The target is a carrier domain-containing protein from an unclassified Hyphomicrobium: MPNLATAETTSTAEASAVLASMEAFFAQSSPGALTEPFGAQTALLSSGLLDSLSMLQLTTHLSDTFGIEFEDDDFTMENFATAGQIADLVAAKLTRSG

The starting design is an 81-residue minibinder: MDEEEFEEALEEFEARFFFAREFSRLFRRLRRGEVSEEELEEEIERIKRRIRRKIRASEAFERELDRQERYLEEEYKKAKR

Modelled complex:
Amino acid sequence: MPNLATAETTSTAEASAVLASMEAFFAQSSPGALTEPFGAQTALLSSGLLDSLSMLQLTTHLSDTFGIEFEDDDFTMENFATAGQIADLVAAKLTRSG
Amino acid sequence: MDEEEFEEALEEFEARFFFAREFSRLFRRLRRGEVSEEELEEEIERIKRRIRRKIRASEAFERELDRQERYLEEEYKKAKR
Repeated sequence: MPNLATAETTSTAEASAVLASMEAFFAQSSPGALTEPFGAQTALLSSGLLDSLSMLQLTTHLSDTFGIEFEDDDFTMENFATAGQIADLVAAKLTRSG
Repeated sequence: MDEEEFEEALEEFEARFFFAREFSRLFRRLRRGEVSEEELEEEIERIKRRIRRKIRASEAFERELDRQERYLEEEYKKAKR
């Protein structure tokens, strides 16, 4: 009964799906801004990819795509510094919202 | 980065999150159909006043506020179609 392997990969697969969705968002909204391979380590705040408008647009995109909501307390530097941190936040919301 | 440069960067990021929280609240109300056109304009102006008390005015800052306002107005029109 290999159910443990399936359960353990679910949140990782969700974070990977979120990262791919974010890459597509930035490729469309800021063409040419992605000069390095996009991944969990991609800096969003220090690179200038996120400002106040793009942060609203990205979180709206993720809310619509994954059926989650961002709360006021989610808007912190720690949660938005890299693509991986946003992906982890969204993945955590997916596993809790069930 | 020296301490002064770090502090300035931190203040800039904190201002961006204040922006994001304020406009995200208004946008969520807009998406739920809880905002009339008059209320949208009033709330945008209220948020702008609060932000301007926290952030020194500049041409870049004002352009950012204008982009936010235009985005919300466009989304309102789409929600009412």

The site on the target has a hydrophobic patch made of L45, M55, F75, M77 and F80. It also includes a helix bearing S52, L53, L56 and T60, and the acidic residues D51, D64 and D72. The binder lays helix 1 across the patch, while its helix 3 meets the target between D51 and Q57.

All structures and effects on binding described here are computed, not measured. Each step makes one or more swaps in the reference, meaning the best design so far, and compares the result with it.

## Step 1: A20G

The binder's A20, in helix 1, rests against the target's M55 and F75. With A20G, predicted binding goes down sharply. The variant has no reliable placement on the target. Glycine removes a methyl group from the patch and makes a helix more flexible, and either could contribute. The starting design remains the reference.

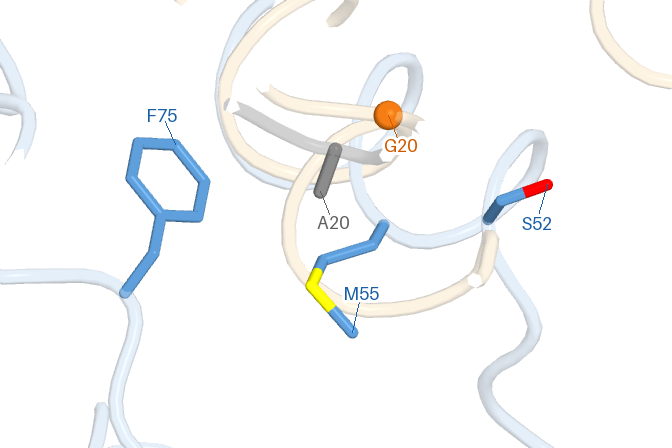
A20G laid onto the earlier pose, with the old side chain gray, the new residue orange, and target S52, M55 and F75 blue. Dashes in these pictures mark polar contacts in a single prediction; the discussion ignores those that don't recur across predictions.

## Step 2: L72P

In the binder's helix 3, L72 only grazes target L56. The predicted effect of L72P on binding is unfavorable. No dependable complex emerges. With so little contact to lose, the likelier cause is proline, which lacks the backbone hydrogen-bond donor that a helix needs. L72 stays.

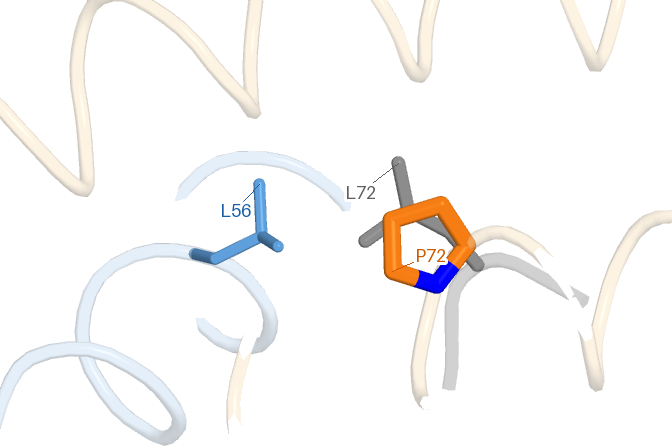
L72P beside target L56.

## Step 3: R25N

The binder's R25, in helix 1, lies against target D72 and forms a salt bridge with it. R25N is expected to weaken the complex. How the variant sits is uncertain, but a short, neutral asparagine cannot supply the charge pairing, which plausibly explains the loss. The swap is dropped.

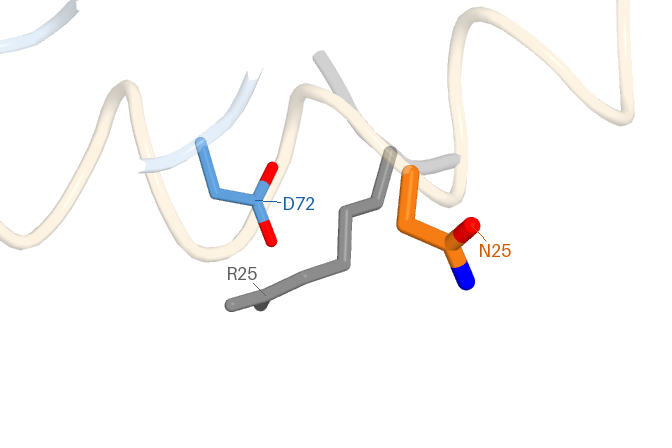
R25N beside target D72.

## Step 4: R25Y and R32Q

These two helix 1 arginines form salt bridges, R25 with target D72 and R32 with target E69. For R25Y with R32Q, the computed call is far worse. The binder cannot be placed with confidence. Removing two positive charges that face acidic residues is a likely cause, though each swap's share is unknown. Both arginines stay.

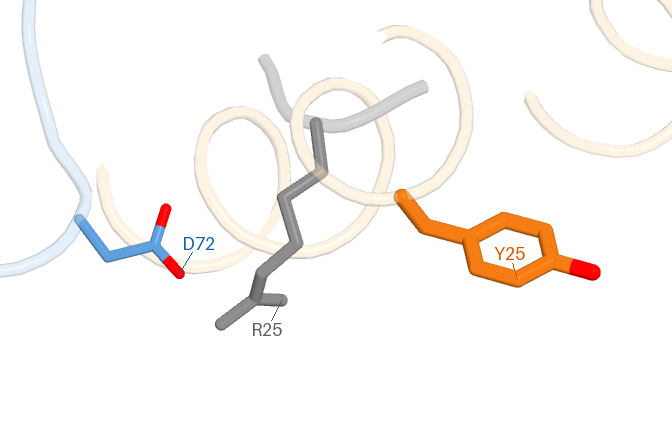
R25Y laid onto the earlier pose, with target D72.

## Step 5: F13Y and R16H

In helix 1, F13 contacts target L45 and M77, while R16 just brushes target L45, L50, D51 and S52. The variant with F13Y and R16H is predicted to be a better binder than the reference.

Y13 keeps the same hydrophobic partners. H16 settles against target D51 and S52 and hydrogen-bonds to the S52 backbone. The compact histidine may fit here more closely than a long arginine, but the gain can only be credited to the pair. Both swaps enter the reference.

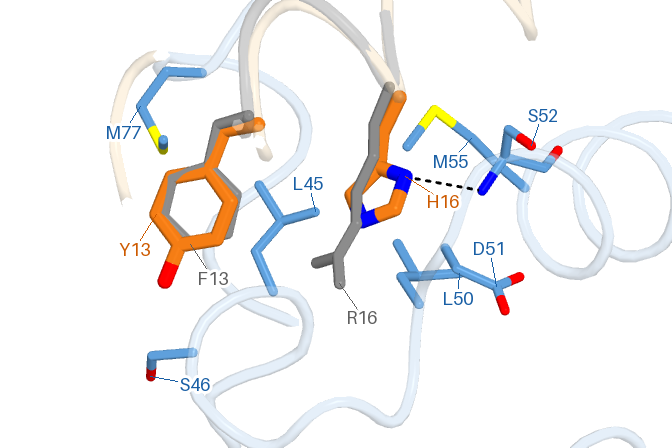
R16H and F13Y among target L45, S46, L50, D51, S52, M55 and M77.

## Step 6: Q68N

In the new reference, Q68 of helix 3 touches target L53 and hydrogen-bonds to both the side chain and the backbone of target S52. With Q68N, modelled binding improves greatly.

N68 keeps the L53 contact and the bond to the serine side chain. Binder A20 and E64 gain packing against S52, while binder H16 loses it and binder R28 loses a hydrogen bond to the backbone of target F70. An amide shorter by one methylene may let the helices seat better around the serine. N68 is carried forward.

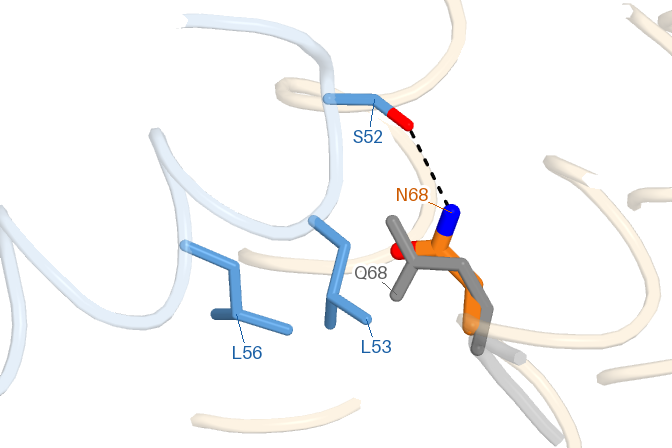
Q68N with target S52, L53 and L56.

## Step 7: F17L

F17 of helix 1 sits in the hydrophobic patch, against target L45, M55, F75, T76, M77 and F80. With F17L, predicted binding goes up.

L17 keeps all these partners except L45. Binder E14 now reaches target M77, and binder R28 regains its bond to the target's F70 backbone. Leucine probably fills the patch with less crowding than the rigid ring, letting its neighbors settle. L17 joins the reference.

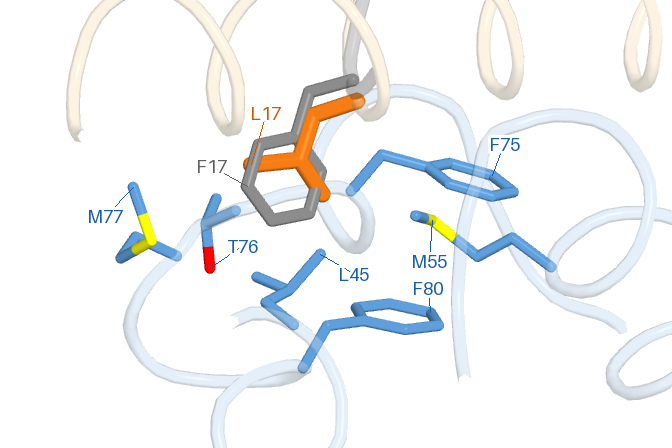
F17L among target L45, M55, F75, T76, M77 and F80.

## Step 8: R25K

The binder's R25 still pairs with target D72. R25K is expected to leave the strength of the complex about unchanged. Lysine lies against D72 and preserves the salt bridge. Together with the asparagine and tyrosine variants, this suggests that positive charge matters more here than arginine's shape. The reference keeps R25.

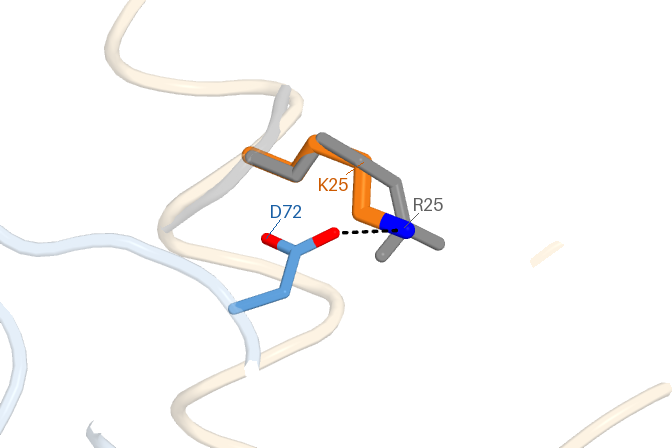
R25K beside target D72.

## Step 9: F19M and N68E

F19 of helix 1 touches target S52, while N68 of helix 3 hydrogen-bonds to that serine and contacts target L53. For F19M with N68E, the computed call is much worse. The binder adopts a different pose, in which neither new residue holds a consistent contact. An added negative charge near target D51 may be responsible, but the methionine cannot be ruled out. Neither swap is kept.

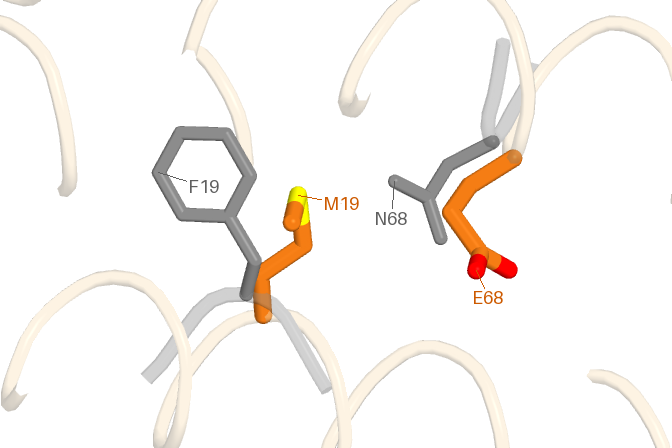
N68E and F19M with the old binder laid onto the new pose, where no target residue is near enough to draw.

## Step 10: F27R

The ring of F27, in helix 1, covers target L56 and T60. The F27R variant is predicted to be a far worse binder than the reference.

Arginine keeps both contacts and adds hydrogen bonds to target T59, T60 and the L56 backbone, while binder A20 loses touch with target S52. Extra hydrogen bonds need not help: partly burying a charge beside leucine probably costs more than they return. F27 stays.

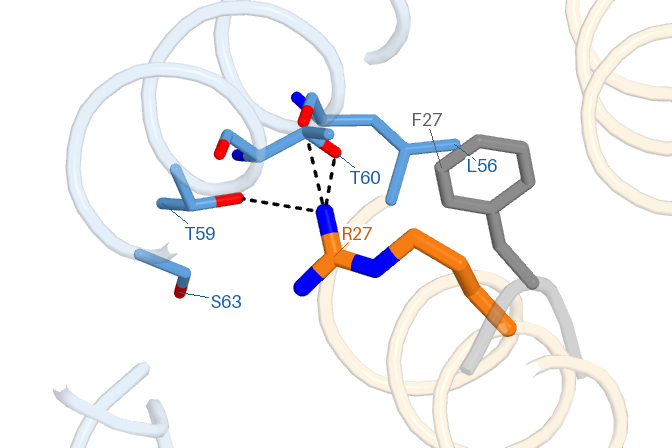
F27R with target L56, T59, T60 and S63.

## Step 11: S24A and Y71N

S24 of helix 1 meets target F75, and Y71 of helix 3 lies across target L53, L56 and Q57. With S24A and Y71N, modelled binding suffers badly. A24 only skims target L56 and F75, and N71 hardly reaches L53 and L56. Losing the broad aromatic surface is a plausible cause, though the serine may matter too. Both swaps are dropped.

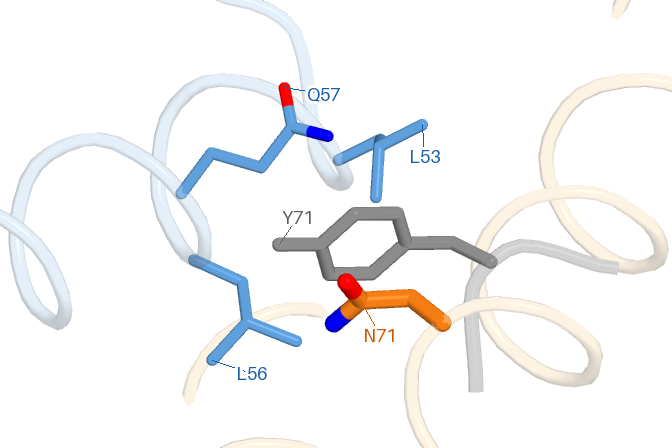
Y71N with target L53, L56 and Q57.

## Step 12: F23Y

F23 of helix 1 makes only glancing contact with target L56. With F23Y, predicted binding goes down steeply. Tyrosine touches L56 just as lightly. Binder R67 gains contact with target L53, and binder A20 loses target S52, but these small shifts do not explain so large a drop. F23 stays.

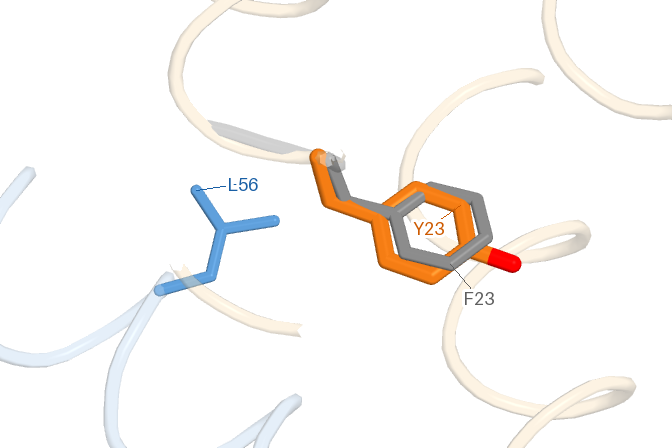
F23Y beside target L56.

## Step 13: L17P and F19Y

In helix 1, L17 nestles among target M55, F75, T76, M77 and F80, and F19 touches target S52. The predicted effect of L17P with F19Y is strongly unfavorable. No trustworthy pose results. Proline probably distorts the helix where it crosses the patch, although its effect is not separated from the tyrosine's. The reference is unchanged.

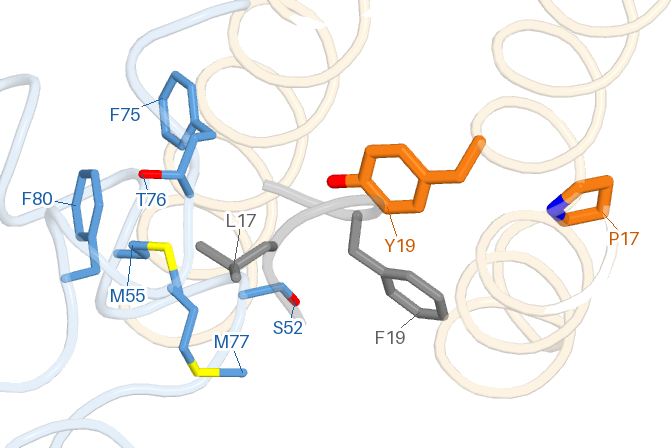
L17P and F19Y laid onto the earlier pose, with target S52, M55, F75, T76, M77 and F80.

## Step 14: A20T and R21K

A20 of helix 1 fits against target S52, M55 and F75, and its neighbor R21 lies along target D72 and F75. A20T with R21K is expected to weaken the complex.

K21 keeps the arginine's partners. T20 contacts target M55, L56 and F75 and hydrogen-bonds to the S52 backbone. Branched threonine may be too bulky here, or less suited to the helix, but the lysine could also contribute. Neither is kept.

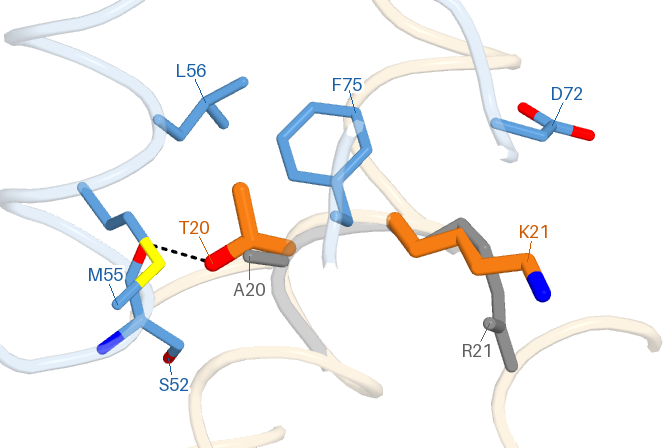
A20T and R21K with target S52, M55, L56, D72 and F75.

## Step 15: H16Y

H16 of helix 1 leans on target D51. For H16Y, the computed call is worse. Y16 touches both D51 and S52 of the target, while binder A20 loses S52 and binder R67 gains target L53. The larger ring may nudge helix 1 out of its seat. H16 stays.

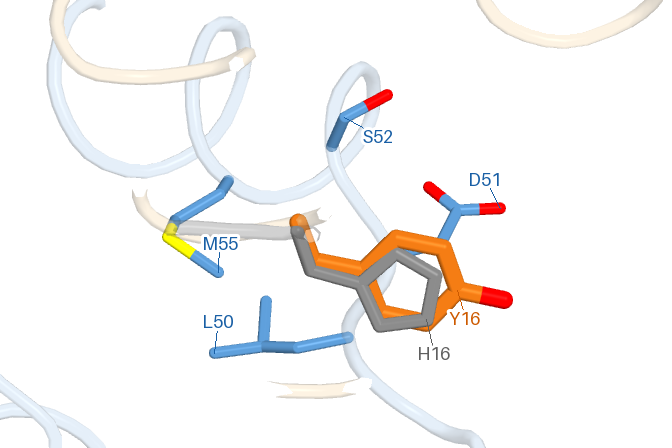
H16Y with target L50, D51, S52 and M55.

## Step 16: Y13F and E64D

Y13 of helix 1 contacts target L45, S46 and M77. E64 of helix 3 lies against target S52 and hydrogen-bonds to its side chain and backbone, despite the like charge of target D51 nearby. The variant with Y13F and E64D is predicted to bind less well than the reference.

F13 loses target S46 but adds M55 and F80. The binder's new D64 scarcely reaches S52, and its N68 loses contact with target L53. Aspartate may be too short to hold the serine, though the missing tyrosine hydroxyl could also count. Both swaps are dropped.

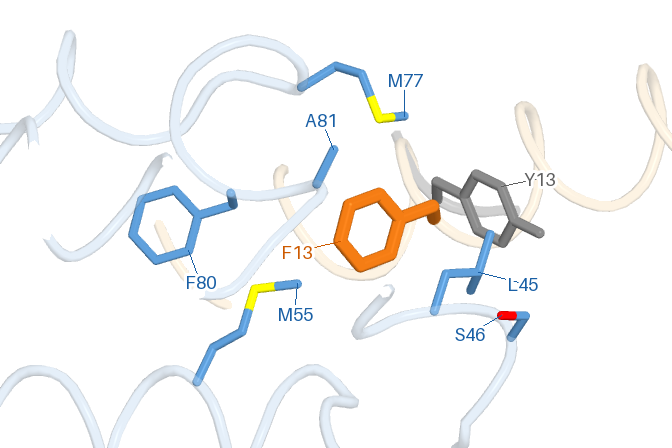
Y13F among target L45, S46, M55, M77, F80 and A81.

## Step 17: E64S

Here the binder's E64, with its hydrogen bonds to target S52, changes alone. With E64S, modelled binding suffers severely. S64 loses those bonds and barely meets S52, and a new bond from binder H16 to the S52 backbone does not compensate. As with aspartate, reach seems to be the problem, outweighing any relief from repulsion by target D51. E64 stays.

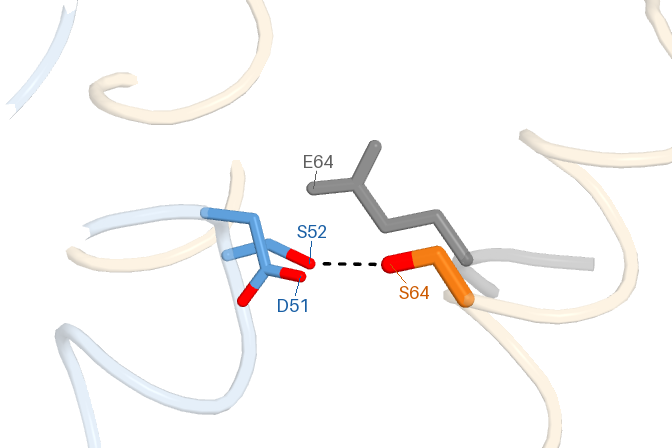
E64S with target D51 and S52.

## Step 18: E14Q and N68S

E14 of helix 1 rests on target M77, while binder N68 bonds to target S52 and touches L53. E14Q with N68S is expected to weaken the complex greatly. Q14 and S68 only brush M77 and L53, respectively, and binder E64 loses its packing against S52. Serine may be too short to replace the asparagine's hydrogen bond, but neither swap is tested alone. The reference holds.

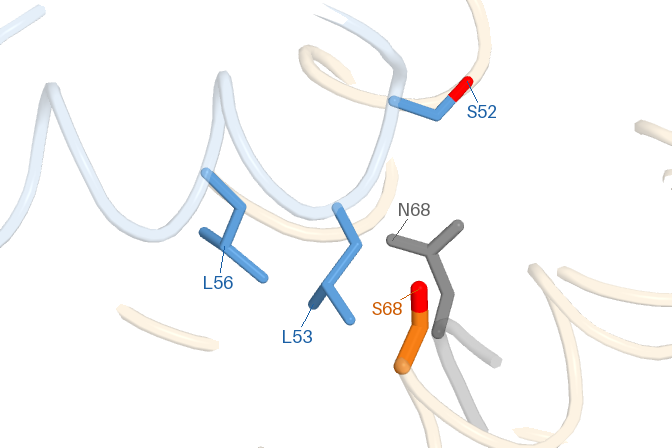
N68S with target S52, L53 and L56.

## Step 19: F19Q and A79M

F19 of helix 1 touches target S52, whereas A79 of helix 3 has no lasting contact with the target. The predicted effect of F19Q with A79M on binding is favorable.

Q19 still touches S52, and M79 remains without a steady partner, so the contacts do not explain the gain. Glutamine may suit the polar surroundings of the serine, or methionine may act within the binder. Both swaps enter the reference.

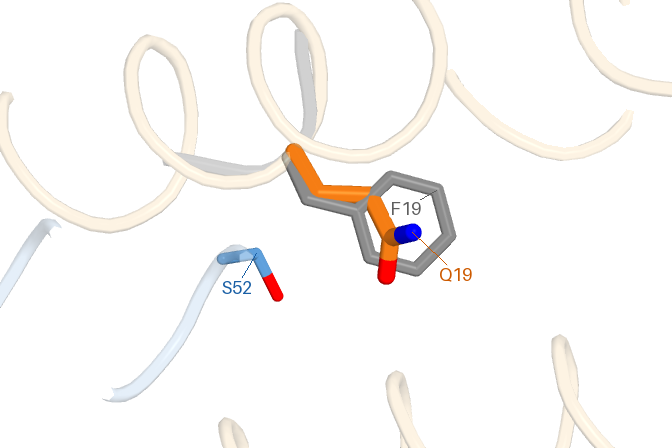
F19Q beside target S52.

## What the target wants

The best design carries F13Y, R16H, F17L, F19Q, Q68N and A79M. Its interface is confidently modelled, and it is predicted to bind far better than the starting design.

Its sequence is: MDEEEFEEALEEYEAHLFQAREFSRLFRRLRRGEVSEEELEEEIERIKRRIRRKIRASEAFERELDRNERYLEEEYKKMKR

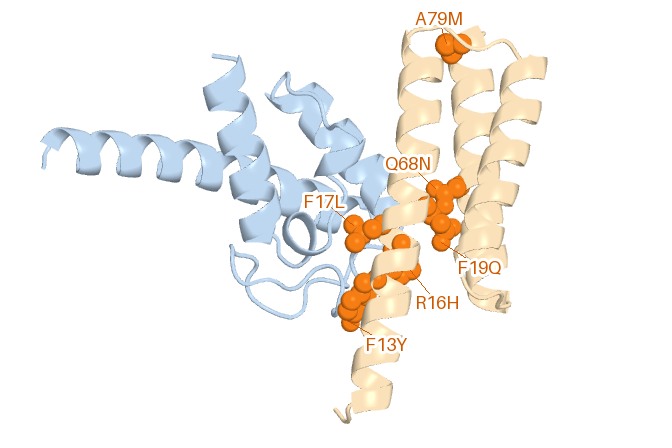
The final complex, with the target pale blue, the binder pale orange, and side chains that differ from the start as orange spheres.

Over the target's hydrophobic patch, the predictions favor an unbroken binder helix with closely fitting side chains: leucine at 17 and alanine at 20, flanked by Y13. They also favor aromatic cover for target L56 and its neighbors, supplied by binder F27 and probably Y71.

Around target S52, they favor polar side chains of particular lengths: glutamate at binder position 64, asparagine at 68 and histidine at 16. Glutamine at 19 fits as well, though it appears only together with M79. Facing target D72, binder position 25 does best with a positive charge, either arginine or lysine. Binder R28, R31 and R67 add salt bridges to target D72, D64 and D51, respectively.

The predictions disfavor proline in the binder's helices, glycine at 20, tyrosine at 16 or 23, arginine at 27, a neutral residue at 25, and a side chain at 64 too short to reach target S52.